A binder to this site on the DUF7832 domain-containing protein from a Gammaproteobacteria bacterium faces a mixed chemical surface. Nonpolar side chains lie among threonines and charged groups, spread over loops and helices, so covering the former means accommodating the latter.

Target sequence: MSEPYAHITFGESRNAERLGAFVAWLVTNNLLESVFERTVDNAVARLKMQDMTGPEFLTTVLHGELSPRHLCTEGREFVETYFVSGAFEADYAQCDYKGDNDWVLFDELSPRISAAYRKDEAPVKVETPLQGTRARRTAKIISFPFGRK

Starting minibinder, 71 residues: SAKLRTALNVLMYQYEWYMEYKKKVEERKKKGKATKYELKRLARLEEIYYEAEEYFLKVLEEEIERLKKQQ

The predicted pose of the binder on its target:
């Protein structure tokens, strides 16, 4: 049994919002473990359609924990380098949005996480060259069809 | 157990979140400003709270059974 990367805490600081946003990013970027994903495929679909929020997924589907068994190999590698290093918390600290709309928070965080993910990626098959494409620009285009503010 | 403690943390978080949002929406209803979106989200938070309660009770029952086998 592997230990979780993070779990929801109760008390002084709320962590469900930022942890939930990170989970939403992982799900929408297809980093779940394949067998697990199939067992929760209805919830995955609802999250991708923004009918469910990241904090909802974290608490109701993951039962308050983000663990290695939830993620595919690439997802585990990314979380172990990006999240464990503290880089996610640093990116969250730079966000200006302080309200309670989870999808607005996601829209601000997602480009930062995506930029970190591309930087962390080892050389892979060149199917989508990066020439002329920016993560921030791509993330804004994607969020319009999926997100409402 | 760690599993039980995590389930309790989830339940307590969802209770606070639901109650804070409910209070906000009820104040907005008094001003005639509560939207359909806000009412739908409140209902969703209530469902999530009940789900957290059910899960907590399930984990609690599992822990009770474990302790009974240790006698």

All structures and binding outcomes described here are computed rather than measured. Each mutant derives from the best design so far, called the parent sequence. Residues belong to the binder unless marked as the target's.

## Mutant 1: N9E

N9, in helix 1, grazes target loop residues I8, T9 and F10. With N9E, predicted binding ranks alongside that of the parent sequence. Glutamate also brushes target H7, but its contacts all remain marginal, which may explain why the charge matters little. N9 stays.

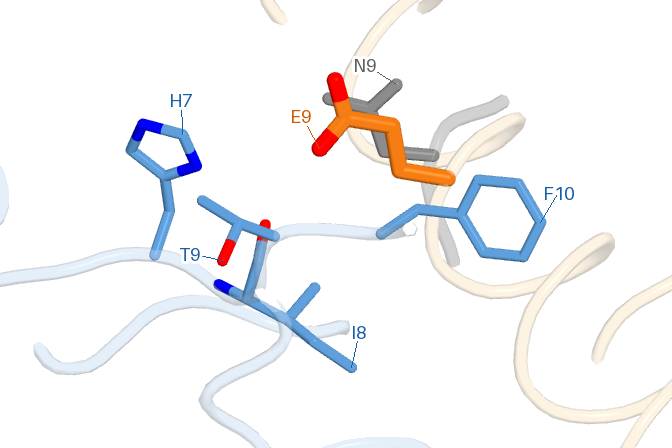
N9E beside target H7, I8, T9 and F10, with the old side chain gray, the new one orange and target residues blue. The close-ups each come from a single predicted structure, whose polar contacts are dashed; a bond that most other predictions lack is treated as absent in the text.

## Mutant 2: Q14N

Q14, in helix 1, lies against target T59 and hydrogen-bonds to it. Here Q14N is predicted to keep binding steady. The shorter amide loses the bond and scarcely reaches the threonine, suggesting that this bond contributes little. Q14 stays.

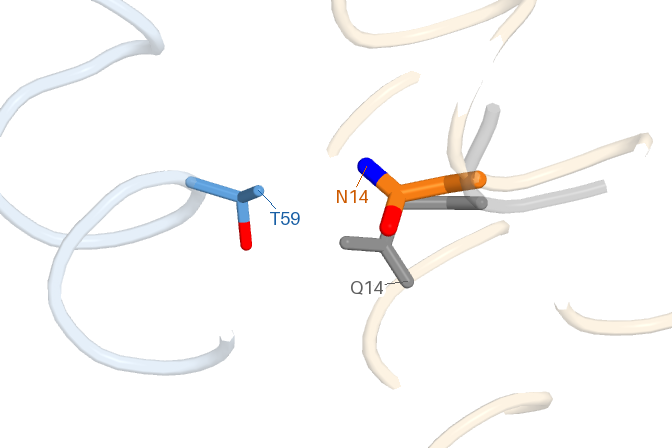
Q14N beside target T59.

## Mutant 3: M12I, Q14R, R44F, Y55R

M12 contacts target F10, and Q14 target T59. In helix 2, R44 forms salt bridges with target D51 and E56 near the like-charged target R46, while Y55 rests on target H63. For predicted binding, these mutations are detrimental. No reliable pose emerges to show which is responsible, and none is kept.

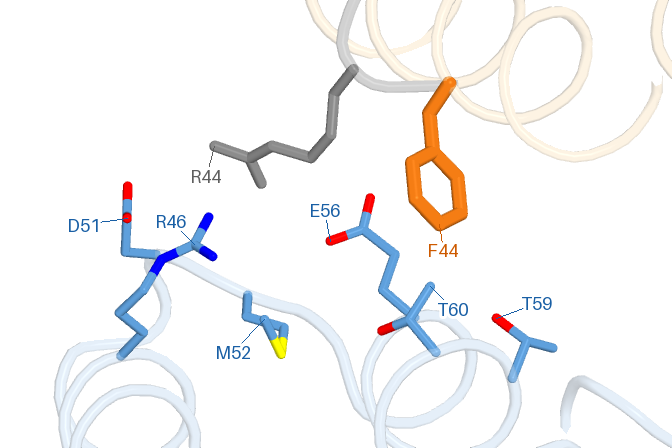
R44F among target R46, D51, M52, E56, T59 and T60.

## Mutant 4: T6R, M12I, Q14R, R44F

T6, in helix 1, skims target H63, G64 and E65; the other three residues make the contacts just described. Predicted binding strength seems lower than for the parent sequence, which stays. The pose is again uncertain. The mutations shared with mutant 3 are possible causes, but none is isolated.

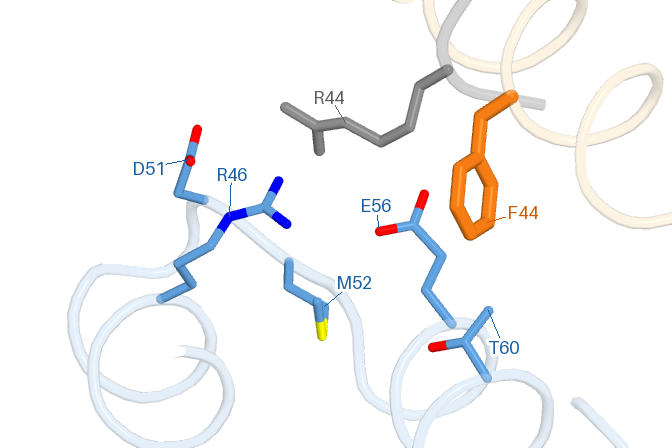
R44F among target R46, D51, M52, E56 and T60.

## Mutant 5: Y13E, Q14M, E20D, Y55L

In helix 1, Y13 lies against target I8 and A16, and E20 pairs with target R14. Q14 and Y55 contact target T59 and H63, respectively. With these mutations, the binder is expected to rank below the parent sequence, which is retained. Its placement is unresolved, though removing two aromatic rings plausibly costs packing.

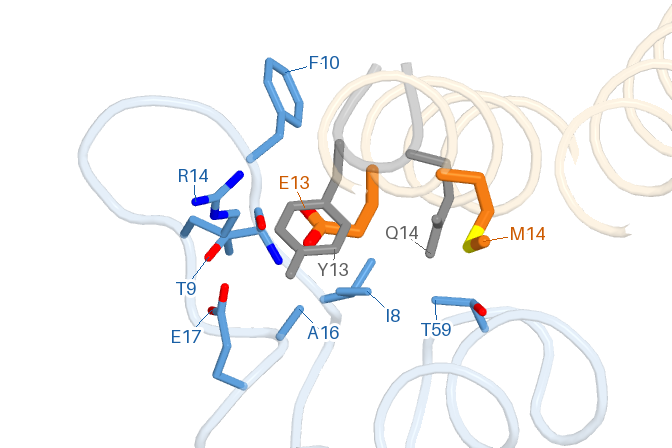
Y13E and Q14M with target I8, T9, F10, R14, A16, E17 and T59.

## Mutant 6: T6M, Y13Q, K24D, R44P

T6 skims the loop around target G64, and Y13 meets target I8 and A16. K24, in helix 1, pairs with target D100, and R44 with target D51 and E56. Here the mutations lower predicted binding and are discarded. Without a dependable pose the cause is speculative: proline may disrupt helix 2, and D24 may repel target D100.

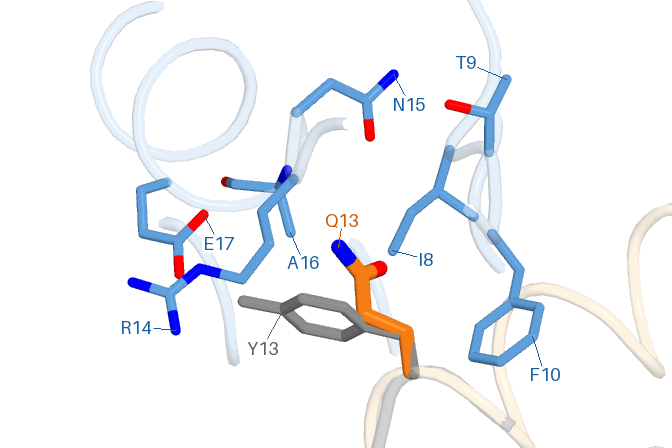
Y13Q, superposed on the earlier pose, with target I8, T9, F10, R14, N15, A16 and E17.

## Mutant 7: T6H, V10I

T6 and V10, a turn apart in helix 1, both graze target H63 and G64; V10 also brushes target I8 and T59. For modelled binding, the pair is detrimental and is dropped. The binder cannot be placed confidently, so contacts do not explain the loss.

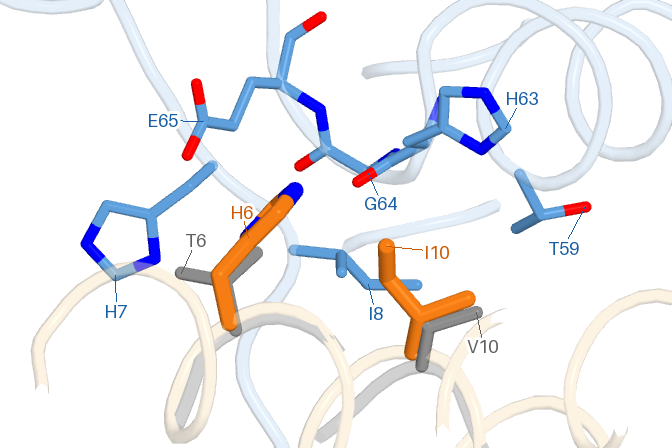
V10I and T6H, superposed on the earlier pose, with target H7, I8, T59, H63, G64 and E65.

## Mutant 8: N9A, Y13F, I48V, E51F

N9 grazes the loop around target T9, and Y13 meets target I8 and A16. In helix 2, I48 rests on target E56 and T60, while E51 just reaches the latter. Computed binding strength seems level with the parent sequence, which stays. A9 and F13 now press against target F10, F51 covers target T60 and H63, and V48 keeps its partners. The contacts do not explain why this extra packing brings no gain.

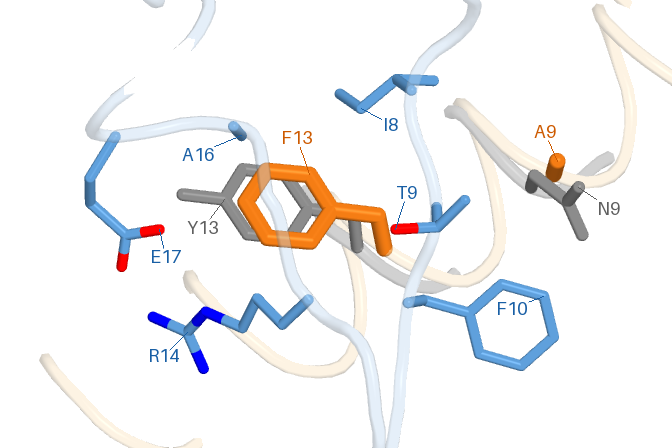
Y13F and N9A with target I8, T9, F10, R14, A16 and E17.

## Mutant 9: R41K, E51L

R41, in helix 2, hydrogen-bonds to the backbone of target D100 and pairs with target D102; E51 grazes target T60. With both mutations, predicted binding ranks alongside that of the parent sequence. Lysine reproduces arginine's interactions and L51 makes no lasting contact, probably leaving the interface equivalent. Neither is kept.

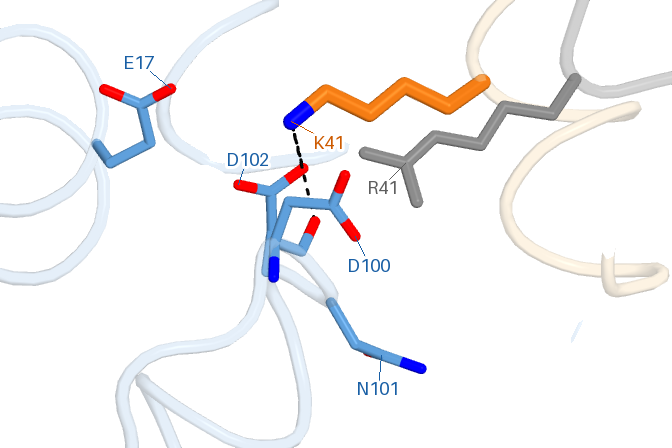
R41K with target E17, D100, N101 and D102.

## Mutant 10: W17K

W17, in helix 1, lies against target P55. Here W17K raises predicted binding greatly. Lysine forms a salt bridge with target E17, and N9 settles against target T9. A flexible cation probably suits this acidic neighbor, although removing the bulky indole may also help the helix seat. This mutant becomes the parent sequence.

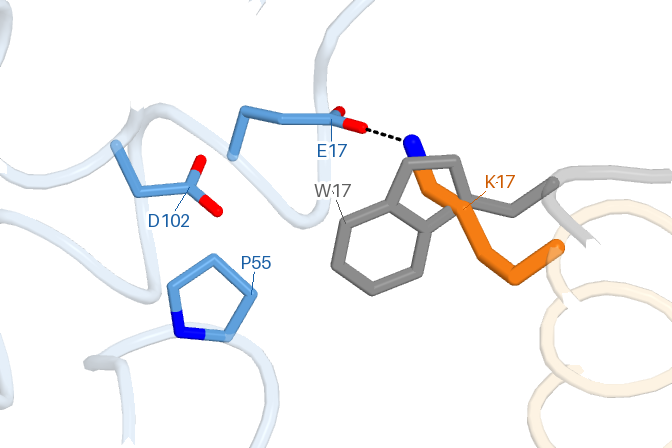
Binder W17K with target E17, P55 and D102.

## Mutant 11: E16Q

E16, in helix 1, leans on target F10. For predicted binding, E16Q is neutral. Glutamine preserves the contact, which suggests that it depends on shape more than charge, and R44 gains a hydrogen bond to the target D51 backbone. E16 stays.

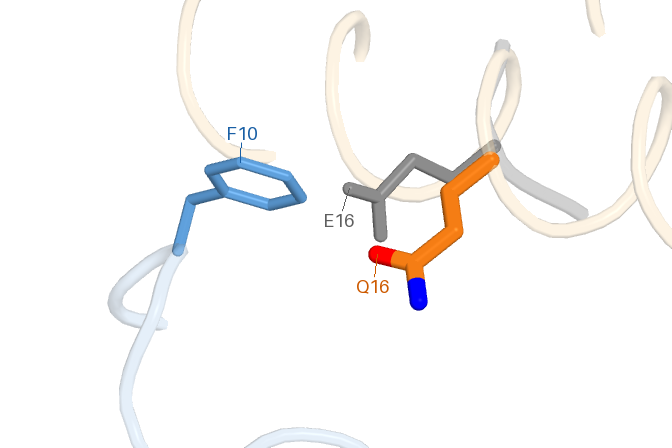
E16Q beside target F10.

## Mutant 12: T6L, I48H

T6 now rests on target G64, and I48 on target E56 and T60. Modelled binding strength seems level with the parent sequence. L6 extends its contacts to target H7 and E65, while H48 keeps the same partners. Both positions appear to tolerate some variation, and neither mutation is kept.

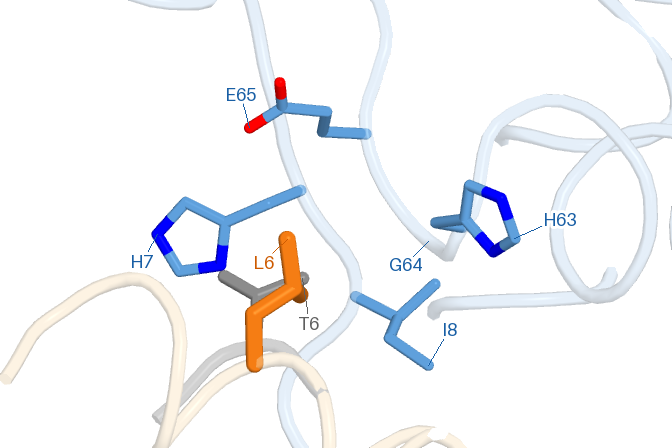
T6L with target H7, I8, H63, G64 and E65.

## Mutant 13: T6R, E51K

T6 contacts target G64, whereas E51 has no stable partner. With both mutations, the binder is predicted to rank above the parent sequence, and replaces it. R6 forms a salt bridge with target E65, and K51 lies against target T60. Elsewhere, Y13 gains a hydrogen bond to target E17, while N9 and I48 lose some packing. Added positive charge plausibly complements this acidic surface, but the two contributions are not separated.

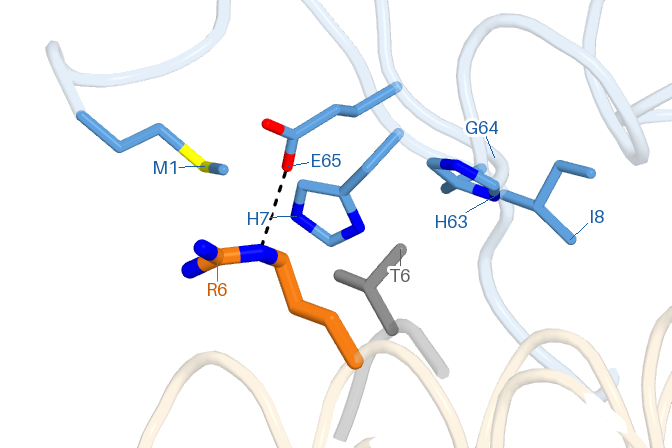
T6R with target M1, H7, I8, H63, G64 and E65.

## Mutant 14: R6T, N9S, Q14R, R44F

R6 pairs with target E65, N9 hydrogen-bonds to the target F10 backbone, and Q14 to target T59. R44 pairs with target E56 but sits close to target R46. Here the four mutations raise predicted binding greatly, giving a new parent sequence.

F44 nestles against target R46, M52 and E56, plausibly replacing charge repulsion with nonpolar packing. S9 fits against target I8, T9 and F10, R14 keeps the bond to target T59, and T6 returns to target G64. R41 leaves target D100 and D102 for target E56. No single mutation can be credited. Q14R and R44F also occur in mutants 3 and 4, so their value may depend on the surrounding sequence, which here includes M12 and K17.

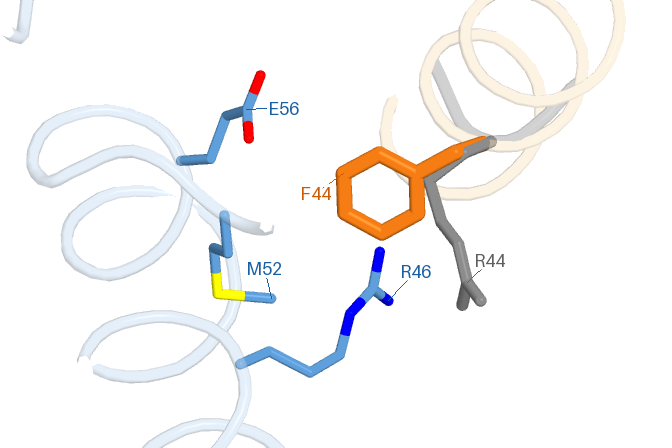
R44F with target R46, M52 and E56, the old binder superposed on the new pose.

## Mutant 15: Y13F

Y13 now contacts target A16, E17, P55 and T59. For computed binding, Y13F is neutral. Phenylalanine retains these partners, implying that the hydroxyl is dispensable and the ring does the packing. Y13 stays.

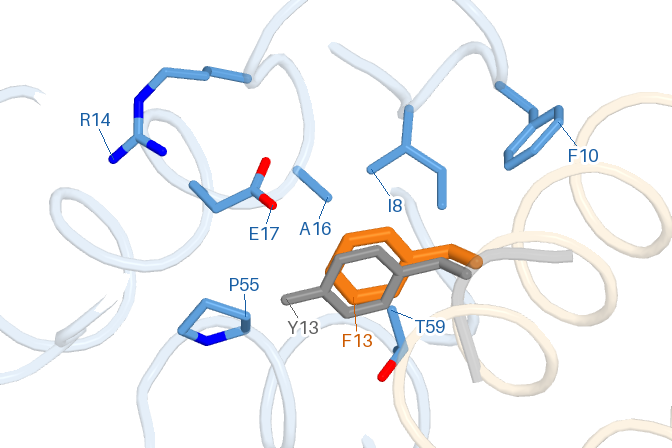
Y13F with target I8, F10, R14, A16, E17, P55 and T59.

## Mutant 16: R14Y, F44I

R14 hydrogen-bonds to target T59, and F44 covers target R46, M52 and E56. Predicted binding strength seems far lower than for the parent sequence, which stays. Y14 keeps the bond, but I44 has no steady contact, and Y13 and I48 lose target T59 and T60, respectively. The shorter, branched isoleucine probably cannot replace the ring, although losing the charge at position 14 may contribute.

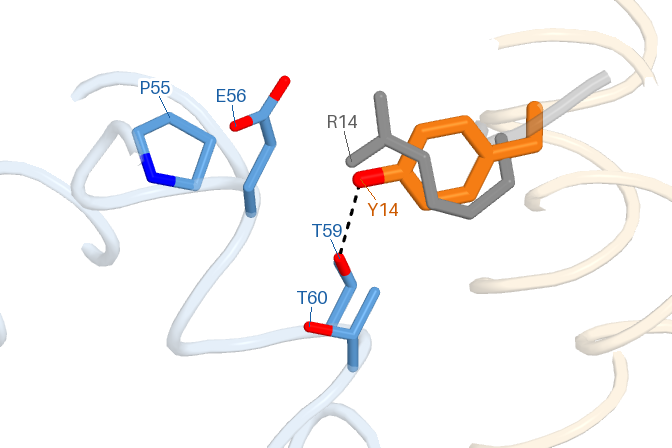
Binder R14Y with target P55, E56, T59 and T60.

## Mutant 17: V10S, K17R, R41Y, I48S

V10 rests on target I8 and T59, and I48 on target E56 and T60. K17 now only grazes target E17, while R41 pairs with target E56. With these mutations, the binder is expected to rank far below the parent sequence, and none is kept. The pose changes: Y41 meets target F10, P55, E56 and T59, while the other new residues make little or no contact. Replacing two nonpolar side chains with serine may undermine the earlier arrangement.

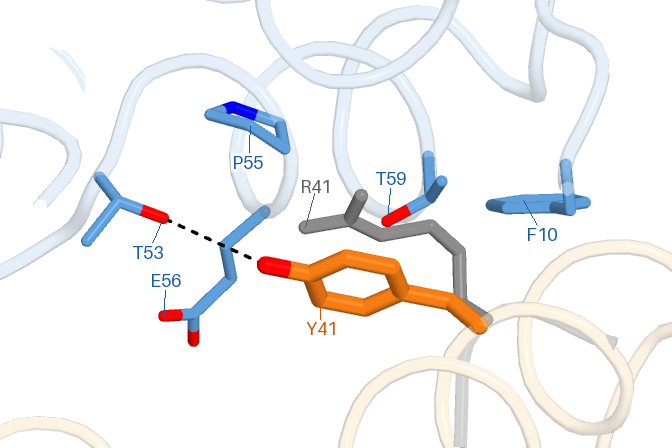
R41Y with target F10, T53, P55, E56 and T59, the old binder superposed on the new pose.

## Mutant 18: V10Y, E16K, L45V, I48M

V10 contacts target I8 and T59, and E16 target F10. In helix 2, L45 skims target E56, and I48 lies on target E56 and T60. Here the mutations lower predicted binding sharply and are discarded. No trustworthy pose is available; crowding by tyrosine at position 10 is one possibility.

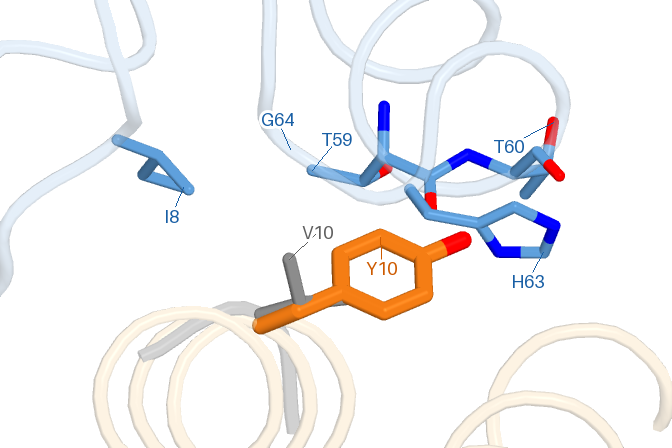
V10Y, superposed on the earlier pose, with target I8, T59, T60, H63 and G64.

## Final design and target preferences

The best design is mutant 14, predicted to bind far better than the start, with a confidently modelled interface. It carries N9S, Q14R, W17K, R44F and E51K.

Final sequence: SAKLRTALSVLMYRYEKYMEYKKKVEERKKKGKATKYELKRLAFLEEIYYKAEEYFLKVLEEEIERLKKQQ

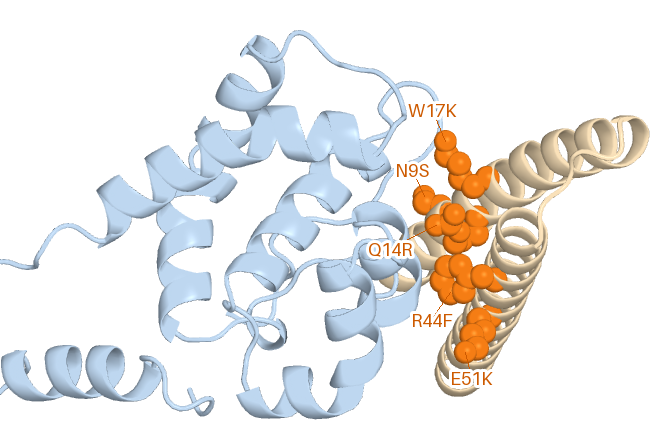
The final complex, with the target pale blue, the binder pale orange and side chains that differ from the start as orange spheres.

On helix 1, the predictions favor compact S9 and V10 against the loop around target I8, M12 and E16 against target F10, and an aromatic ring at position 13. R14 bonds to target T59, though its separate benefit is unknown. Lysine in place of tryptophan at position 17 is the only gain traced to a single mutation, even though its salt bridge does not persist.

On helix 2, they favor a cation at position 41 near target E56, phenylalanine at 44 over target R46 and M52, and packing from I48 and Y55 against target T60 and H63, respectively. Added positive charge accompanies some gains, whereas extra contacts alone do not ensure one. Changes to avoid, on evidence from combined mutations only, include replacing V10, M12 or Y55, removing the ring at position 13, and placing isoleucine or proline at 44.